Designing a minibinder against the XisI protein from Cyanobacteriota

The surface that this binder covers on XisI has an aromatic side and an acidic side. A helix and the loop after it present a cluster of tyrosines and a phenylalanine, while a second loop and helix supply aspartate and glutamate side chains. The binder is a 93-residue helical protein that meets this patch with a loop and parts of its second and fourth helices.

Target sequence: MKTTNQLLDLEKWRETLIKIWQYYAAFPYHYGNMKTYTSVSRDGNHFLLVYKGWEDGRRVYGTIVHAEIRNDKIWIHYDDIENGITGELVDAGVPKDRIVLAFHPLEIRQHTWSPVV

Starting binder sequence: SRSRLAAYVTDPLPSRKTIELMKEVMGEFARENGLSLPESMTPEEARALFRIFLEWIRTIPSPEEAEMKLRVFVRHIMDVYGIPPEVLEDIVQ

Structure prediction before any mutation:
């Protein structure tokens, strides 16, 4: 069960994540007529920055960043931003101990997450 | 060497720090050289612009600053205009 203060903190994190994602989505990334989009899940807990477009007559698309708010932490599932997105989250006020690099749950959990949880 | 410029472009999306440097460097370059940067450009236009850019950074006393601006220029041309670094490589040789 979450307190009122915990729910306010989570809503602040959602606002922070969407603001940062929208900054990157506005970048005029035009290699091969590409566009980037922000997508947020209906439950408000998954934040994706994706790209799609055309390069030499072929479709290109993929995920640039995927963050999930879960268990009072921000889980980074994918991160192709230069030097990673974590520093920007910290600069925006997310505590470093609430950010988990979860690139593959079955392979690597060594810096920010205990496998006993 | 011919691969020097390719080393400046390593990730699919630049960081906020790099994006803000692009705005600063390309804005300064355009203003000081009386240029307007287009929304798109051909490889030949990018090469012509690069020659002007190289003359411009020769006026910069700091080698570290000049290299930073060169890295930012090459990254901008690739990321914003889709012109790969090999198009520009022979101009630096």
């Amino acid at each position: 069960m979450k307190t009122t203060n915990q729910l306010l903190d989570l809503e602040k994190w959602r606002e922070t994540l969407i603001k940062i994602w929208q900054y990157y989505a506005a970048f005029p990334y035009h290699y091969g007529n590409m566009k980037t989009y922000t997508s947020v899940s209906r439950d408000g807990n998954h934040f994706l920055l994706v790209y799609k477009g055309w390069e030499d007559g072929r479709r290109v698309y993929g995920t640039i960043v995927h963050a999930e708010i879960r268990n009072d932490k921000i889980w980074i599932h994918y991160d192709d931003i230069e030097n990673g997105i974590t520093g920007e989250l910290v600069d925006a006020g997310v505590p470093k101990d609430r950010i988990v690099l979860a690139f593959h749950p079955l392979e690597i959990r060594q810096h920010t997450w205990s496998p006993v949880v | 060497s011919r691969s020097r410029l390719a080393a400046y472009v390593t990730d699919p999306l630049p960081s906020r720090k790099t994006i803000e440097l692009m705005k600063e460097v390309m804005g300064e370059f355009a203003r000081e050289n009386g240029l307007s940067l287009p929304e798109s450009m051909t490889p030949e236009e990018a090469r012509a612009l690069f020659r002007i850019f190289l003359e411009w950074i020769r006026t910069i006393p700091s080698p570290e600053e000049a290299e930073m601006k060169l890295r930012v220029f090459v990254r901008h041309i690739m990321d914003v205009y889709g012109i790969p670094p090999e198009v520009l490589e022979d101009i630096v040789q």

All structures and binding effects here come from computed models of the complex, not from measurements. Each variant is made from, and compared with, the best design so far, which I call the parent sequence. Mutations are always in the binder.

1. With asparagine in place of Pro14, predicted affinity decreases sharply. The proline sits in the binder's loop and rests against target Phe27, whereas the variant cannot be placed on the target with confidence. Proline offers a nonpolar ring and restricts the backbone, so a flexible, polar residue probably costs both the contact and the loop's shape.

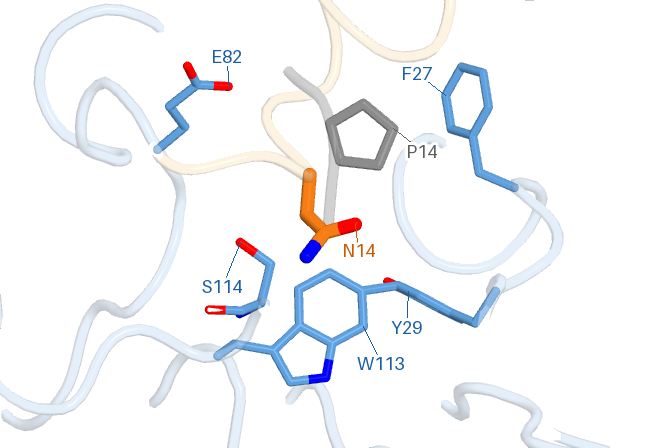
Asparagine (orange) in place of Pro14 (gray), with target residues including Phe27, Tyr29 and Glu82 in blue. The close-ups each come from a single predicted structure, whose polar contacts are dashed; the text goes by what most predictions agree on, which may be fewer bonds.

2. Phenylalanine in place of Leu13 is predicted to bind more tightly. From the loop, the leucine reaches in among target Tyr24, Phe27, Tyr29, Ile64 and Ile81, and its backbone hydrogen bonds to that of target Glu82. Phenylalanine keeps all of this, extends to target Thr36 and adds a backbone hydrogen bond with target Asp80. The larger ring appears to fill this aromatic-lined pocket more completely. The variant becomes the parent sequence.

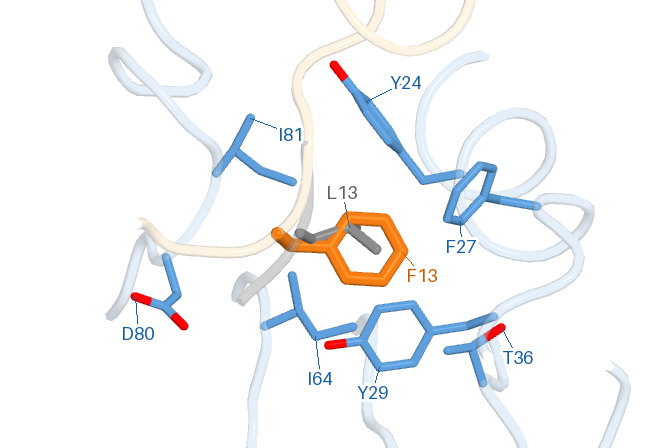
Phenylalanine in place of Leu13, among target Tyr24, Phe27, Tyr29, Thr36, Ile64, Asp80 and Ile81.

3. Phenylalanine in place of Pro12 ranks far lower than the parent sequence. This loop proline lies against target Asp80, and after the mutation the model finds no reliable binding arrangement. A likely reading is that there is little room for a bulky ring beside the target's acidic loop, even though the neighbouring position welcomes one.

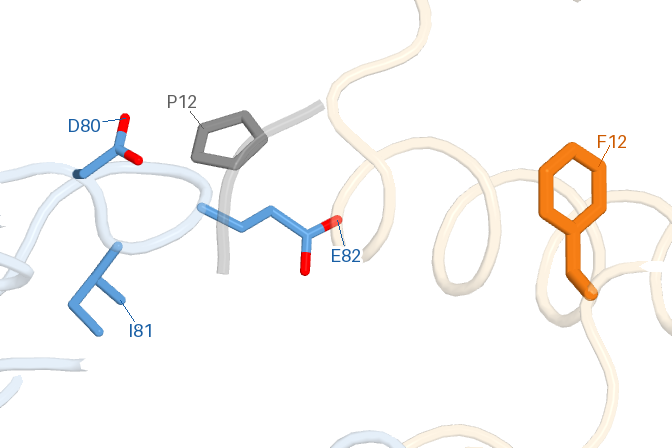
Phenylalanine in place of Pro12, laid onto the parent sequence's pose beside target Asp80, Ile81 and Glu82.

4. Putting glutamate in place of Pro43 leaves predicted affinity essentially unchanged. The position is in the binder's third helix, where neither residue makes a lasting contact with the target. That probably explains why such a large change in chemistry matters so little. The parent sequence keeps its proline.

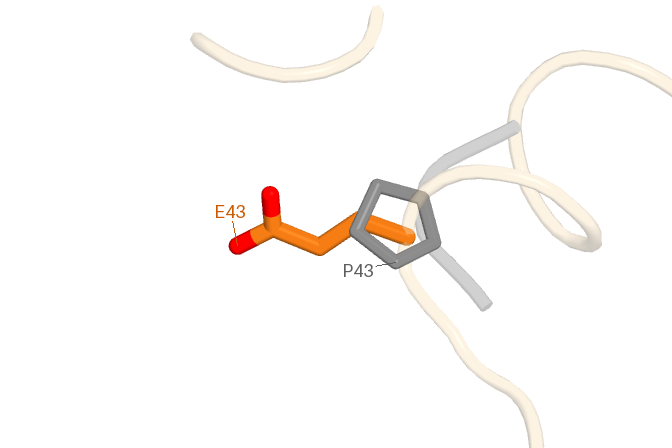
Glutamate in place of Pro43, with no target residue near enough to be drawn.

5. Asparagine in place of Pro14 comes up again, now alongside Phe13, and predicted affinity is once more far lower. The proline's contact with target Phe27 gives way to a complex that cannot be modelled confidently. The better-filled pocket next door evidently does not make up for whatever the proline contributes.

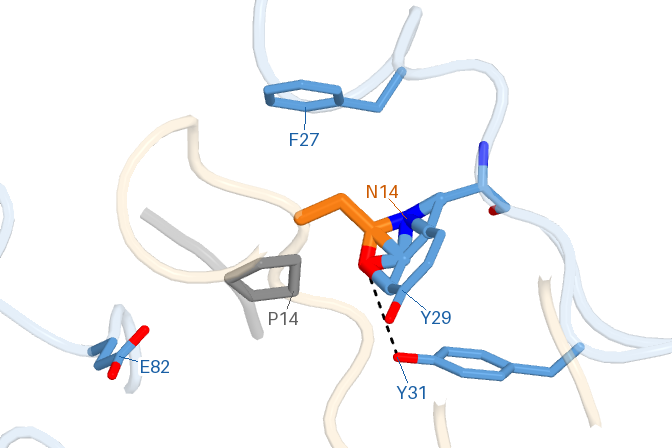
Asparagine in place of Pro14, with target Phe27, Tyr29, Tyr31 and Glu82.

6. The variant with leucine in place of Ile19 is predicted to bind much more weakly. Isoleucine, in the second helix, nestles against target Tyr23, Tyr24 and Phe27, and leucine loses Tyr23. The disturbance spreads: binder Phe13 and Met22 both lose target Phe27, and binder Pro12 leaves target Asp80. A new backbone hydrogen bond from binder Glu39 to target His30 does not compensate. Since the two side chains are equal in size and similarly hydrophobic, shape is the likely issue.

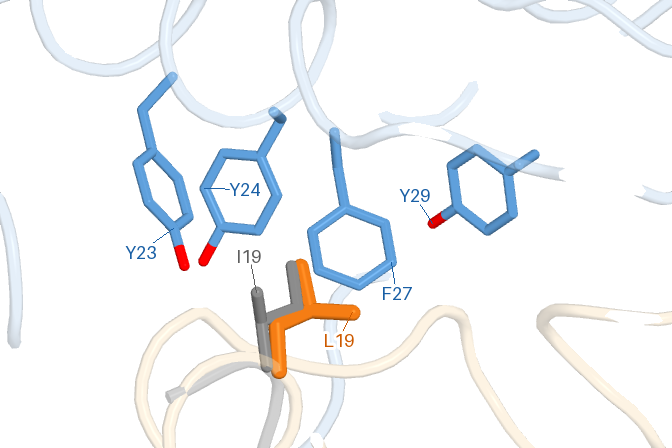
Leucine in place of Ile19, with target Tyr23, Tyr24, Phe27 and Tyr29.

7. Tyrosine in place of His76 ranks about level with the parent sequence. Neither side chain at this fourth-helix position engages the target consistently. The contact between binder Pro12 and target Asp80 disappears at no evident cost, which suggests that it is worth little. The mutation is not kept.

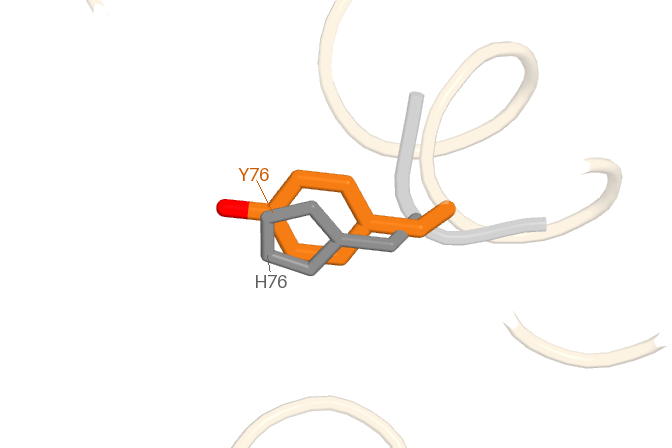
Tyrosine in place of His76, with no target residue close enough to show.

8. With phenylalanine in place of Asp79, predicted affinity stays about the same. The aspartate, also in the fourth helix, touches target Phe27 and Tyr29 and shares a backbone hydrogen bond with target His30. Phenylalanine retains the Phe27 contact and the hydrogen bond but loses Tyr29. Simply being near the target's aromatic residues seems insufficient for an extra ring to help, and Asp79 stays.

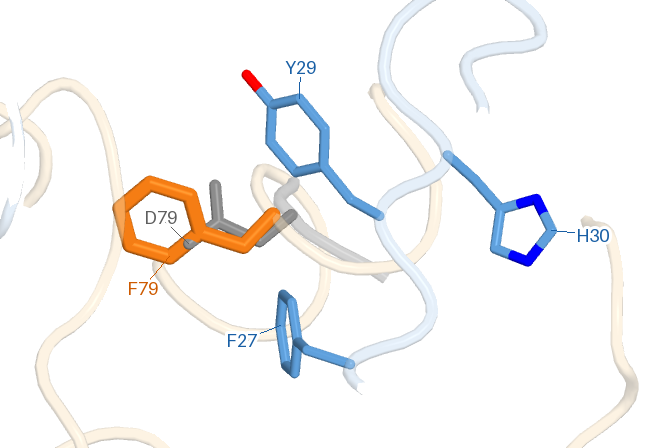
Phenylalanine in place of Asp79, next to target Phe27, Tyr29 and His30.

9. Histidine in place of Glu20 decreases predicted affinity. From the second helix, the glutamate lies against target Tyr23 and hydrogen bonds to it, while histidine only grazes that residue. A carboxylate on a flexible side chain is a good partner for a tyrosine hydroxyl, and the stiffer histidine probably cannot reproduce the geometry.

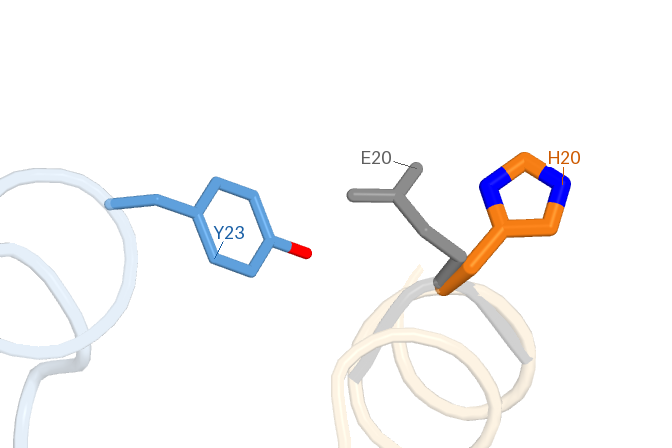
Histidine in place of Glu20, beside target Tyr23.

10. Tyrosine in place of Phe13 makes no appreciable difference to predicted affinity. The ring keeps the same pocket contacts, the backbone hydrogen bonds persist, and a new hydrogen bond reaches the backbone of target Tyr24. Burying a hydroxyl means stripping water from it, so the new bond may only repay that cost. Phe13 remains in the parent sequence.

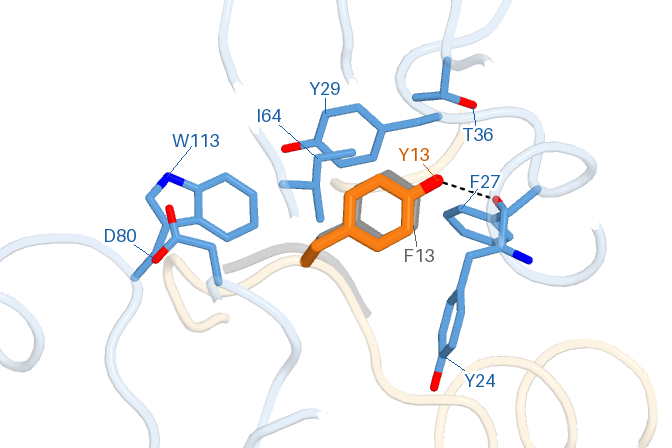
Tyrosine in place of Phe13, with target residues including Tyr24, Phe27, Tyr29, Thr36 and Ile64.

11. For methionine in place of Ile19, predicted affinity is lower. Methionine still meets target Tyr23, Tyr24 and Phe27, but the neighbouring hydrogen bond from binder Glu20 to target Tyr23 is lost. The longer, more flexible chain may reach the same partners without seating the helix as well as isoleucine does.

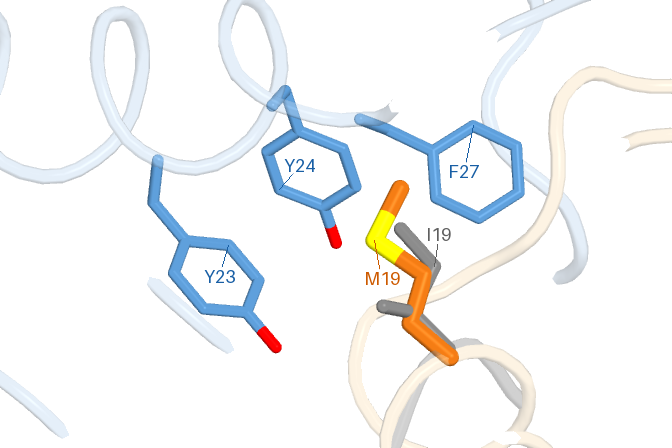
Methionine in place of Ile19, with target Tyr23, Tyr24 and Phe27.

12. Valine in place of Ile19 is predicted to bind more weakly. It preserves the contacts with target Tyr23 and Phe27 but gives up Tyr24. Valine branches next to the backbone as isoleucine does, yet it is one carbon smaller and seems too short to span the whole aromatic cluster.

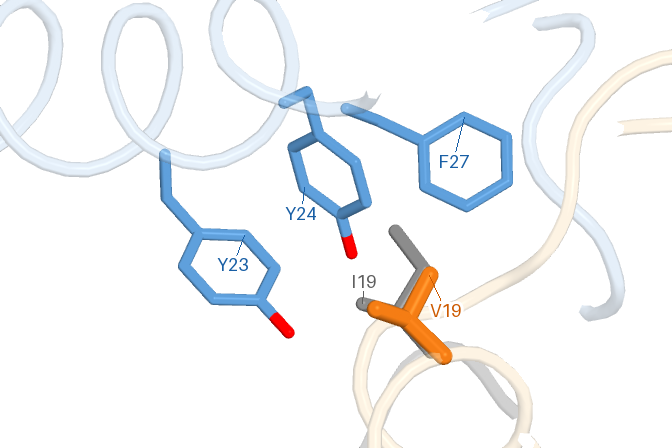
Valine in place of Ile19, shown with target Tyr23, Tyr24 and Phe27.

13. With glycine in place of Pro12, predicted affinity increases. Where proline leans on target Asp80, glycine only brushes Asp80 and Glu82, and nearby binder Thr10 gains a hydrogen bond to target Glu82. The benefit is plausibly indirect, with a small, flexible residue letting the loop settle against the target's acidic side. That would also fit the poor showing of phenylalanine here. The parent sequence now carries both Gly12 and Phe13.

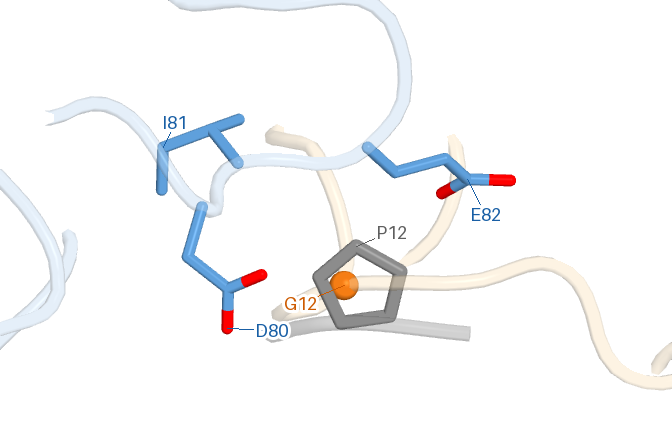
Glycine in place of Pro12, beside target Asp80, Ile81 and Glu82.

14. Threonine in place of Ile19 ranks far lower than the new parent sequence. Like valine, it holds on to target Tyr23 and Phe27 and loses Tyr24. It is about the size of valine but brings a hydroxyl into a largely nonpolar contact, so it probably pays for polarity as well as for short reach.

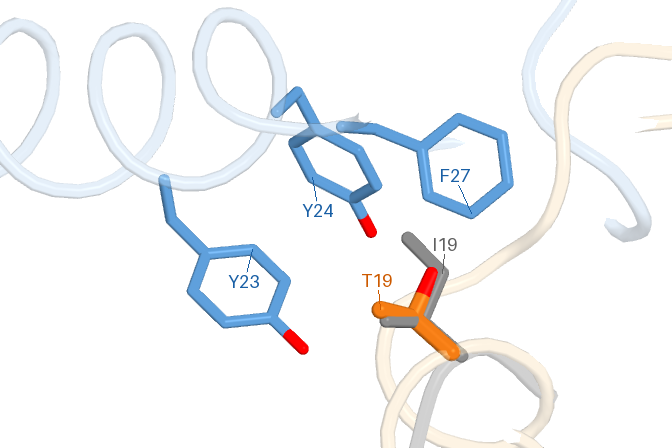
Threonine in place of Ile19, alongside target Tyr23, Tyr24 and Phe27.

15. Glutamate in place of Met78 leaves predicted affinity roughly where it is. The methionine, in the fourth helix, has no persistent contact with the target, and glutamate makes only a glancing one with target His30. Binder Asp79 also loses target Tyr29, a contact that looks dispensable in variant 8 too. The mutation is not carried forward.

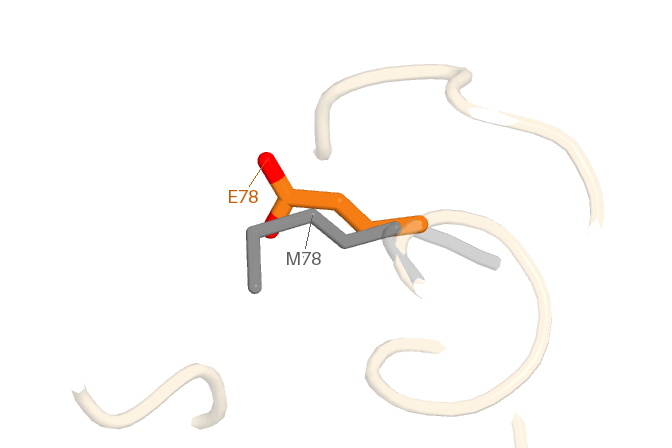
Glutamate in place of Met78, with no target residue within drawing distance.

16. With proline in place of Asp79, the binder is predicted to bind much more weakly. In the current parent sequence the aspartate lies against target Phe27 and Tyr29, whereas proline merely skims target Tyr31. Target Glu82 also loses its hydrogen bond with binder Thr10 and its salt bridge with binder Arg75. Because phenylalanine is tolerated here, the likely culprit is proline's effect on the backbone, which may distort the fourth helix and shift other parts of the interface.

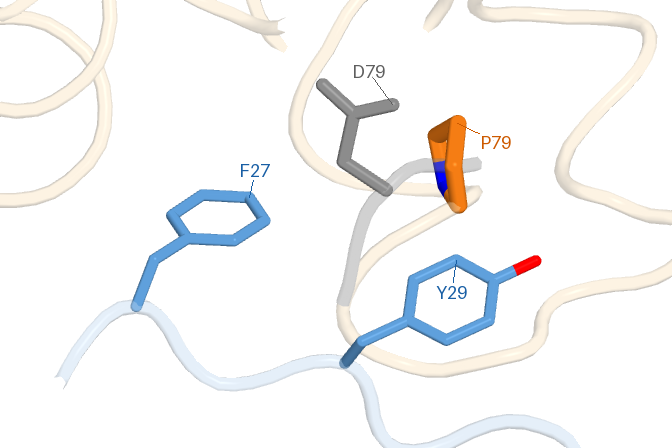
Proline in place of Asp79, with target Phe27 and Tyr29.

17. Methionine in place of Ser15 gives a large decrease in predicted affinity. This loop serine sits against target Glu82 and hydrogen bonds to it through both backbone and side chain. With methionine, no trustworthy model of the complex emerges. The longer side chain has no hydroxyl to offer the carboxylate and may also crowd the site, so Ser15 stays.

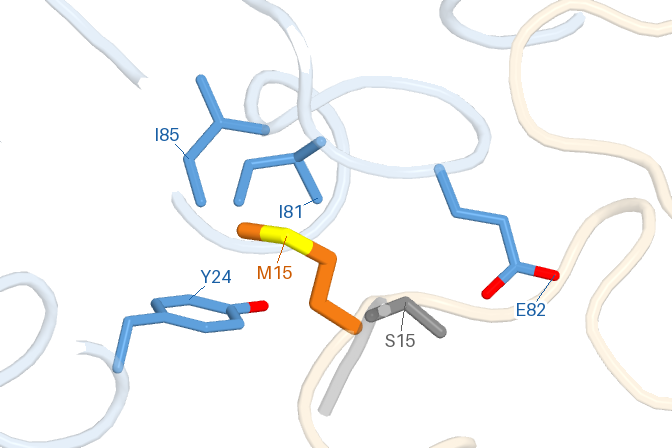
Methionine in place of Ser15, laid onto the parent sequence's pose with target Tyr24, Ile81, Glu82 and Ile85.

The best design overall is variant 13, which combines glycine in place of Pro12 with phenylalanine in place of Leu13. It ranks far higher than the starting binder, and its interface is predicted with confidence.

Final binder sequence: SRSRLAAYVTDGFPSRKTIELMKEVMGEFARENGLSLPESMTPEEARALFRIFLEWIRTIPSPEEAEMKLRVFVRHIMDVYGIPPEVLEDIVQ

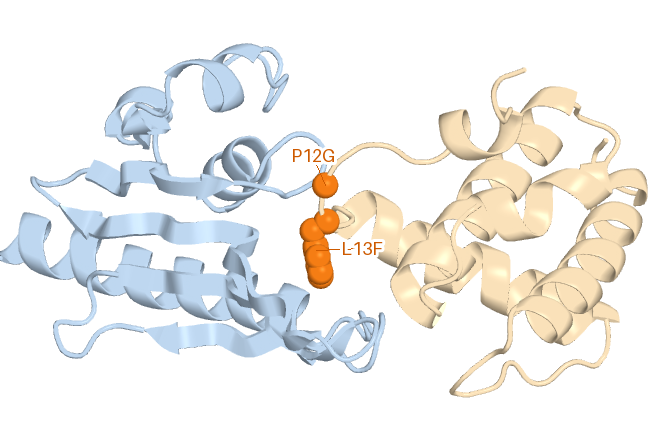
The whole final complex, with the target in pale blue, the binder in pale orange and the side chains that differ from the start as orange spheres.

On the aromatic side of XisI, the predictions favor nonpolar side chains of closely matching shape. Binder position 13 does best with an aromatic ring in the pocket formed by target Tyr24, Phe27, Tyr29, Thr36, Ile64 and Ile81, and phenylalanine and tyrosine serve about equally. Position 19 favors isoleucine across target Tyr23, Tyr24 and Phe27, with methionine and valine ranking lower, and leucine and threonine far lower. Binder Pro14 against target Phe27 and binder Glu20 against target Tyr23 are also worth keeping.

On the acidic side, the predictions favor polar partners around target Glu82, notably binder Ser15, and a small, flexible residue at binder position 12. Binder Thr10, Thr18 and Arg75 also engage Glu82, binder Arg16 pairs with target Glu88, and binder Met22 and Val80 help cover target Phe27, although no mutation tests these positions.

The models argue against bulky side chains at binder positions 12 and 15, polar replacements at 14 and 19, and proline at 79. The mutations at 43, 76 and 78, which have little or no contact with the target, bring no predicted gain. What this target appears to want is a closely fitted loop with an aromatic anchor, backed by an isoleucine on the adjoining helix and hydrogen bond donors around its Glu82.